# A minibinder on a DUF111 domain-containing protein, edit by edit

We begin with a 63-residue minibinder resting against a DUF111 domain-containing protein from Eggerthellales, possibly just one domain of it.

Target: MVLSFDFTENATRGQIFDTLFNAMDEAQHKRFYEIIERAEVPEKHHHDIGEINKTIDALDAPDQVKNDLRSVYAILAAAEAKVHGCDVSQTHFHEVGKAGGIRNALAICAEFYVLAPEEVVATPIQPGEGEIECAHGVLSLPAPATAAILEGMPLAEPRMGGERCTPTSAALIKHFVKSFKE

Starting design: MKPLEELTYAERNMYKVLKFLFGREFAEKVVDKAIELGVDPASVIKGDGDDIYRNSLRVLRRN

Computed backbone of the complex, before any changes:
């Protein structure tokens, strides 16, 4: 099948997850749940690409899911390195939220694996604009890492206020989407 | 929480997602409260992990 994303207004992890989940049938949902039941992620914060890769290596998940997750995190690590002016091996991930970024990304990679679309297409990506308050002050949108990942990708116009794309969702889009349509 | 065999399909799926994201103890608390209140399991596990956490806290805090 051809999977199509509409990112004109939002390109968040939740939207990506829901679009994939709603495209699956009952048998595919069952396979998805079986994957996440087995793929236990340690209850620790992962601070760098080395820790992430060790966790991925240890996952009880299909090789394709693990390979996709590695690729997504390689994109994230490269973007963080560019933003901070350091080597990829020295990148620092700032995990936010109770689930942690790796569990969100893993779930989406598992959905792509189960759905197995022949082609993935999307509209141009709404990057968002403005500022938000977070635990560490005011964050400009799109975040620097998001902006770095989105370089060279088509962006939706007009820009809409708020956080419409994140570093993780941008990395997932860059890895999985093959072409963009208007 | 009652045995998985006694949960509906939707309730089991809510448990599985919550356990994957937040661990068994949190998942059991949310599932128990959601069943007690008649909350639709699909509404709890909608969105990404941050969305799901907020939904779960809303369930735990309801009377």
């Amino acid at each position: 099948m051809v999977l199509s994303f509409d990112f004109t207004e939002n390109a968040t992890r939740g939207q990506i997850f829901d679009t994939l989940f709603n495209a699956m049938d009952e048998a595919q949902h069952k396979r998805f749940y079986e994957i996440i039941e087995r793929a236990e992620v340690p209850e620790k914060h992962h601070h760098d690409i080395g820790e992430i890769n060790k966790t991925i290596d240890a996952l009880d998940a299909p090789d394709q899911v693990k390979n996709d997750l590695r690729s997504v995190y390689a994109i994230l690590a490269a973007a963080e390195a560019k933003v901070h002016g350091c080597d990829v091996s020295q990148t620092h991930f700032h995990e936010v939220g109770k689930a942690g970024g790796i569990r969100n990304a893993l779930a989406i990679c598992a959905e792509f694996y189960v759905l197995a679309p022949e082609e993935v297409v999307a509209t141009p990506i709404q990057p968002g604009e403005g500022e938000i308050e977070c635990a560490h002050g005011v964050l400009s949108l799109p975040a620097p890492a998001t902006a770095a990942i989105l370089e060279g990708m088509p962006l939706a116009e007009p820009r809409m206020g708020g956080e419409r794309c994140t570093p993780t969702s941008a990395a997932l889009i860059k890895h999985f989407v093959k072409s963009f349509k208007e | 929480m009652k045995p998985l065999e006694e949960l509906t399909y939707a309730e089991r799926n809510m448990y599985k997602v919550l356990k994957f994201l937040f661990g068994r103890e949190f998942a059991e608390k949310v599932v128990d409260k959601a069943i007690e209140l008649g909350v639709d399991p699909a509404s709890v596990i909608k969105g990404d992990g941050d969305d799901i956490y907020r939904n779960s806290l809303r369930v735990l805090r309801r009377n």

The binder's first helix lies along the target's Y33, I36 and E37 and reaches across to K98, A99, R103 and L106. A binder loop and the start of the third helix meet the target's R13, D18, K98 and N104.

Every structure and binding effect we discuss is computed, and none comes from an experiment. Each design makes one edit to the parent, meaning the best design so far, and is compared with it.

## The first helix and the acidic residues facing R13

Our first edit, L21I, is predicted to bind worse. The binder's L21 only grazes the target's K98, A99 and R103, yet with isoleucine the model cannot place the binder confidently. Isoleucine branches close to the backbone, which may be awkward at this spot in the helix.

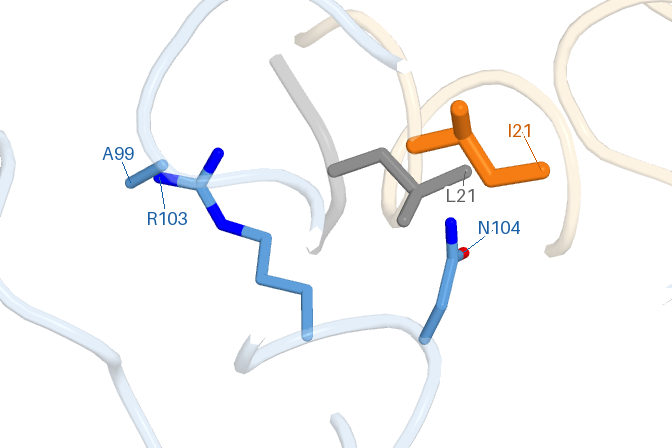
L21I near the target's A99, R103 and N104, with the old side chain in gray, the new one in orange and target residues in blue. Here and below, any dashes link polar atoms that lie close in one sampled model; the description keeps to bonds found in a majority of the models.

In the binder's loop, D48N comes out behind in the prediction. D48 lies against the target's R13 and forms a salt bridge with it, whereas the edited design has no reliable pose. Asparagine is nearly the same shape but neutral, so the missing charge is the likely cause.

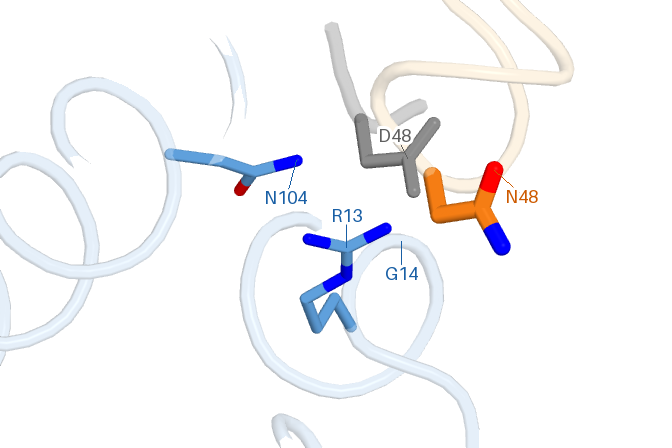
D48N with the target's R13, G14 and N104.

N13Y is predicted to be deleterious. The binder's small N13 sits against the target's Y33, and with tyrosine the docking becomes uncertain. Perhaps there is no room for a second ring.

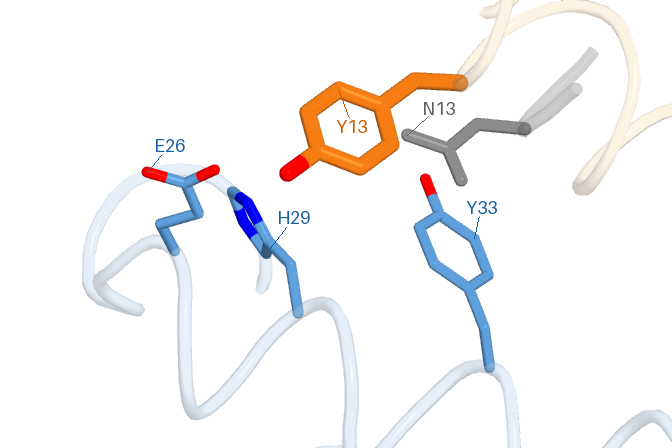
N13Y with the target's E26, H29 and Y33.

The prediction puts D50N behind the parent. D50, in the binder's third helix, also forms a salt bridge with the target's R13. The neutral amide yields no convincing complex, suggesting that this arginine favors negative partners.

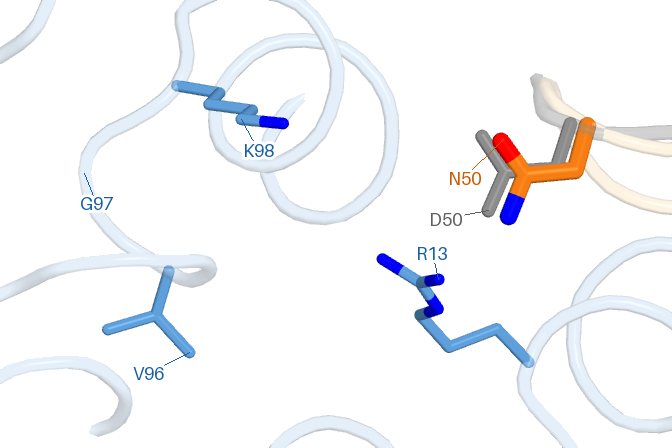
D50N with the target's R13, V96, G97 and K98.

Back on the first helix, F22W is predicted to bind worse. F22 rests on K98 and A99 in a target loop. Tryptophan leaves the pose unsettled, possibly because its double ring is too bulky.

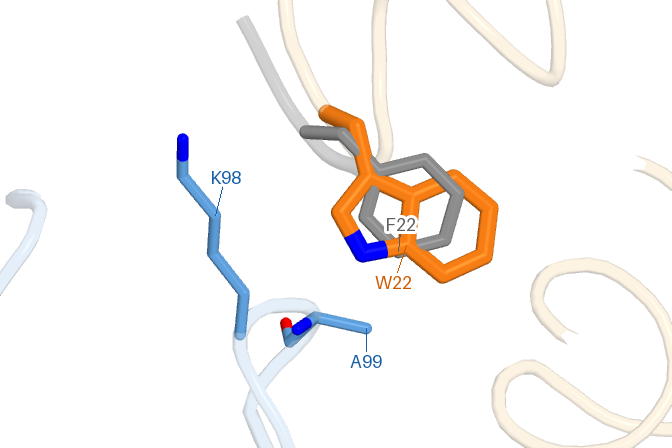
F22W with the target's K98 and A99.

Y9E comes out ahead in the prediction. The binder's tyrosine only brushes the target's E26, H29, K30 and Y33, while glutamate makes a salt bridge with K30, despite lying near the like-charged E26. Elsewhere, the binder's F20 gains a backbone hydrogen bond to the target's R103, and its K16 leaves the target's Y33. The new charge pair and the shifted fit may both contribute. This design becomes the parent.

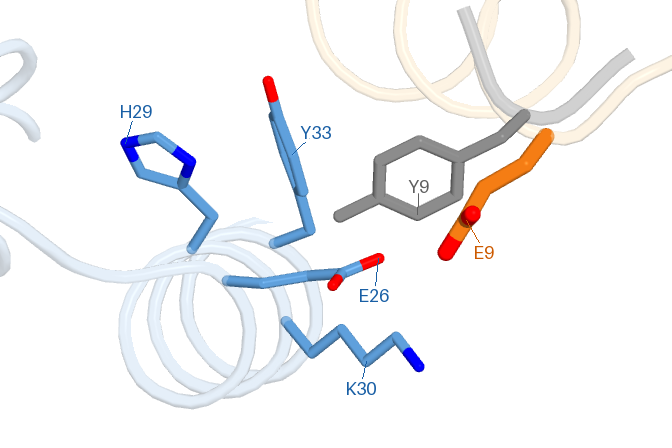
Y9E with the target's E26, H29, K30 and Y33.

D50E is predicted to bind far worse. The charge that pairs with the target's R13 is still there, but the side chain is one carbon longer, and no dependable pose emerges. Taken with D50N, this suggests that the site needs both aspartate's charge and its short reach.

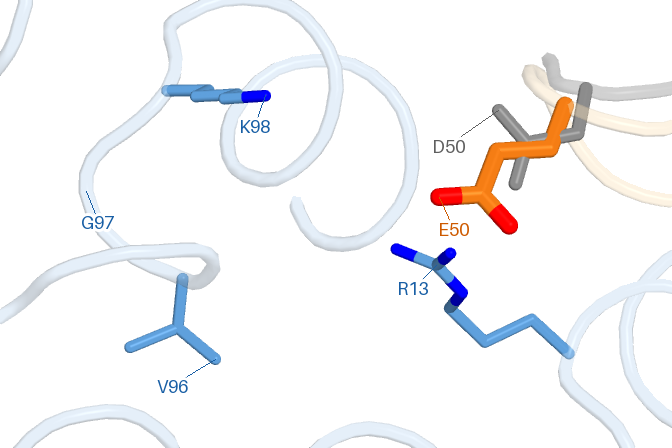
D50E with the target's R13, V96, G97 and K98.

## The middle and end of the first helix

With K16F, the design falls behind in the prediction. The binder's lysine lies along the target's E37 and forms a salt bridge with it. Phenylalanine offers an acid no such partner, which probably explains why the binder's placement becomes doubtful.

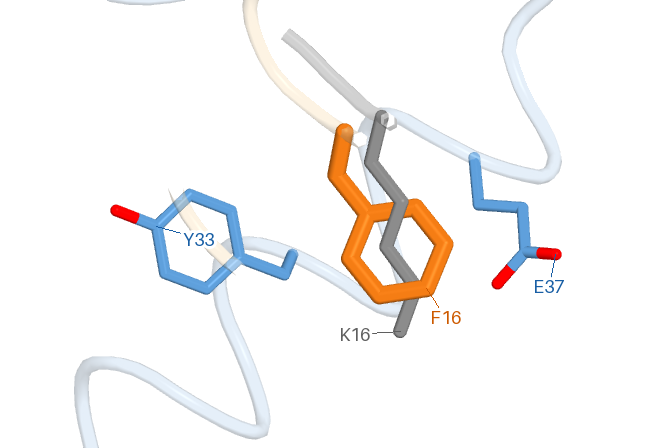
K16F with the target's Y33 and E37.

L21F is predicted to bind far better. In this parent, the binder's leucine rests on the target's A99 alone, while phenylalanine also covers R103 and N104. A broad, flat ring seems to fill space that leucine leaves open, without isoleucine's branch near the backbone. We carry L21F forward alongside Y9E.

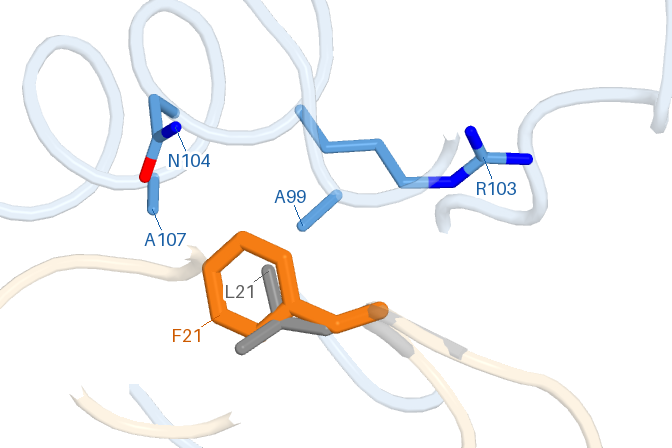
L21F with the target's A99, R103, N104 and A107.

Next door, F20V is predicted to be strongly deleterious. The binder's F20 nestles among the target's I36, R103 and L106, with its backbone hydrogen-bonded to R103. Valine gives no trustworthy pose and is probably too small to span this largely hydrophobic patch.

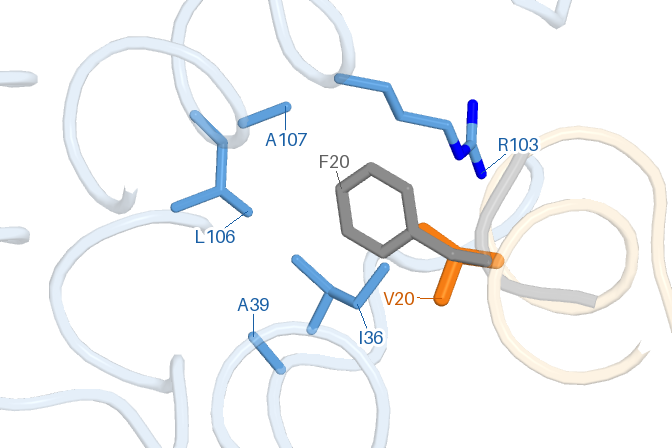
F20V, laid onto the earlier design's pose, with the target's I36, A39, R103, L106 and A107.

F22L is predicted to be neutral. Here the binder's phenylalanine touches the target's A99, and leucine touches both K98 and A99. An aromatic ring apparently isn't required, but we keep the parent.

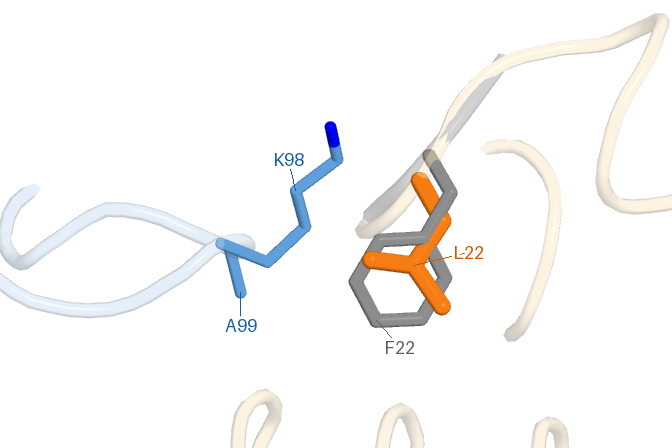
F22L with the target's K98 and A99.

The prediction puts M14L ahead, although neither side chain makes steady contact with the target. The changes appear elsewhere: the binder's I45 now packs against the target's F17, and its D50 hydrogen-bonds to the backbone of the target's K98 and A99. Leucine may adjust the binder's internal packing, but the contacts don't establish how. M14L joins the parent.

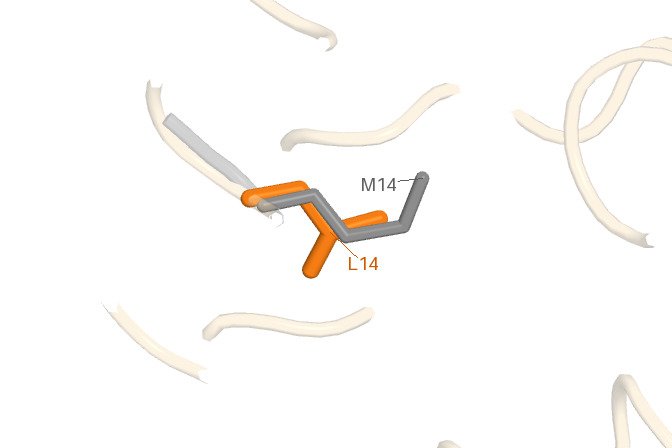
M14L, with no target residue close enough to be drawn.

F20M comes out far behind in the prediction. Methionine is hydrophobic and longer than valine, yet it too leaves the model unsure where the binder sits. The target's I36, R103 and L106 seem to need the breadth and rigidity of a ring.

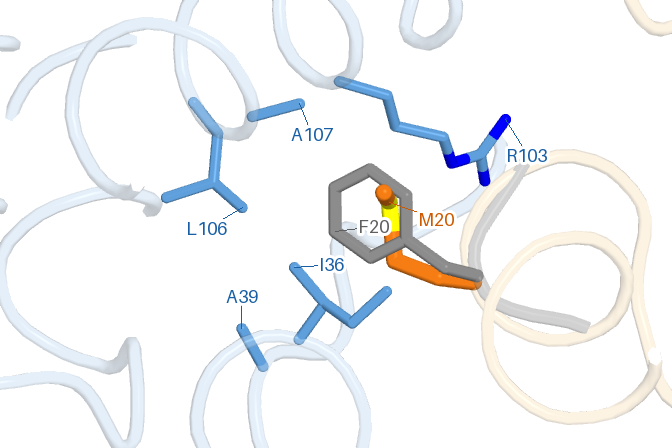
F20M with the target's I36, A39, R103, L106 and A107.

For K19R, predicted binding is about the same. Lysine and arginine at this binder position each form a salt bridge with the target's E40, so either positive group appears to serve. The parent keeps its lysine.

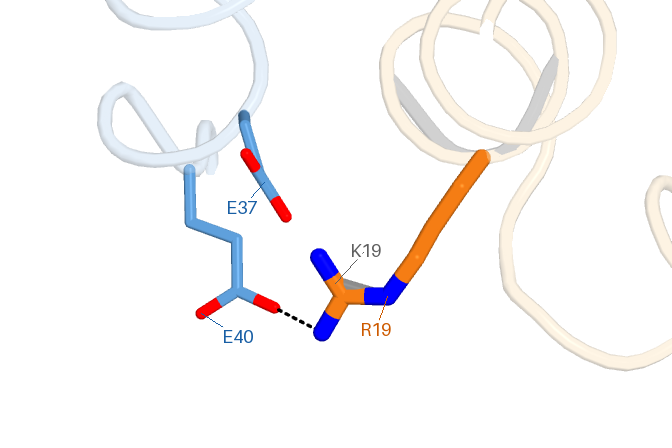
K19R with the target's E37 and E40.

## The binder's loop and the contact with K98 and A99

D48S is predicted to bind far worse. In this parent, D48 fits against the target's R13, G14 and N104 and forms the salt bridge with R13. Serine keeps only the packing against R13.

The effect spreads to the binder's first helix, where K19 loses its salt bridge with the target's E40, F21 leaves the target's A99, and F22 leaves the target's K98. The binder's F21 does gain a backbone hydrogen bond to the target's R103. As with D48N, we can infer that the negative charge helps seat the binder.

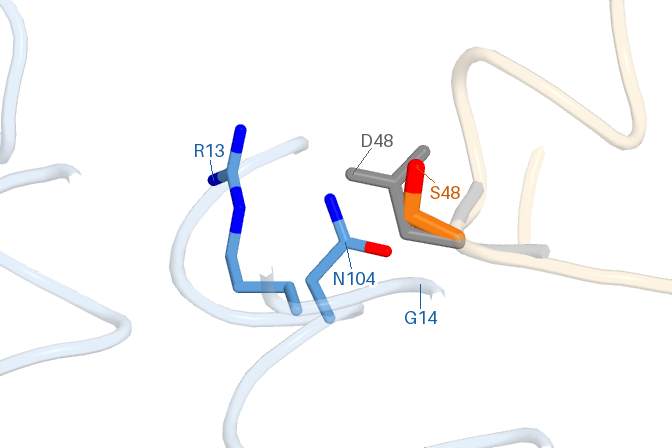
D48S with the target's R13, G14 and N104.

F22M comes out level in the prediction. The binder's phenylalanine packs against the target's K98 and A99, while methionine only skims them and E43. Meanwhile, the binder's F21 picks up the target's A107, and its I45 meets the target's own F21. These gains may offset the looser contact, and the parent stays.

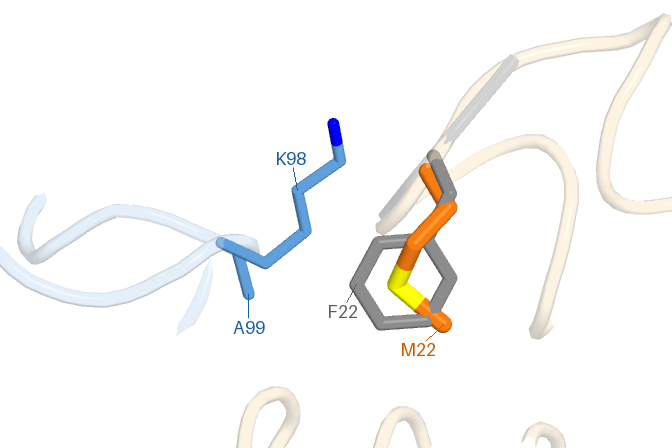
F22M with the target's K98 and A99.

K46R is predicted to be neutral. The binder's K46 forms a salt bridge with the target's D18 in the starting design, but in this parent it hardly reaches that residue, and arginine does no more. Swapping one loosely engaged positive side chain for another seems to matter little, and we keep lysine.

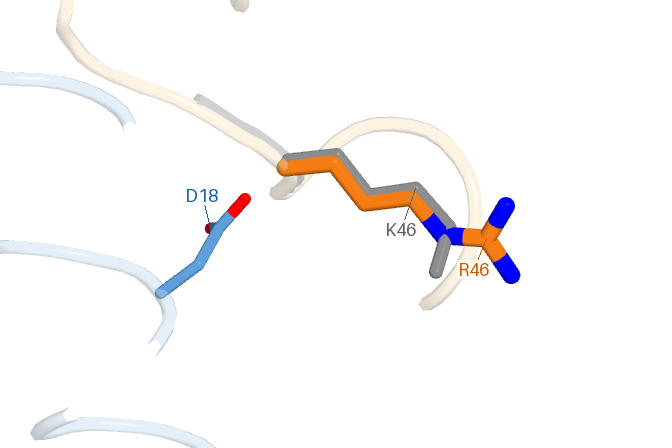
K46R with the target's D18.

## The whole interface

The best design overall is Y9E/M14L/L21F. It is predicted to bind far better than the starting design, and its modelled interface is confident.

Final design: MKPLEELTEAERNLYKVLKFFFGREFAEKVVDKAIELGVDPASVIKGDGDDIYRNSLRVLRRN

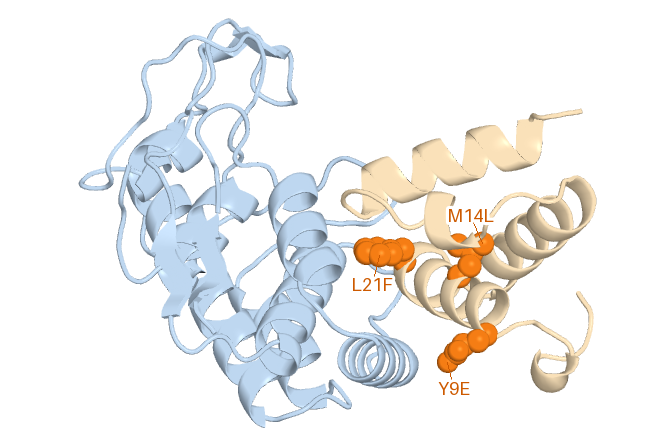
The final complex, with the target in pale blue, the binder in pale orange and the side chains that differ from the start as orange spheres.

So what does this target want? The predictions favor neighboring phenylalanines on the binder's first helix: F20 against the target's I36, R103 and L106, and F21 against its A99, R103 and N104. They disfavor valine or methionine at 20 and isoleucine at 21. Binder position 22 is more forgiving, accepting phenylalanine, leucine or methionine, though not tryptophan.

They also favor aspartates at binder positions 48 and 50, both facing the target's R13. Avoid neutralizing either one or lengthening D50. Along the first helix, lysine at 16 suits the target's E37, and lysine or arginine at 19 suits its E40. Avoid phenylalanine at 16 and tyrosine at 13.

At the edge, glutamate is preferred over tyrosine at binder position 9, although its salt bridge with the target's K30 does not persist in the final model. Leucine is preferred over methionine at 14, apparently through an indirect effect. Above all, the predictions favor a binder that sets aromatic rings around the target's R103 and short acidic side chains around its R13.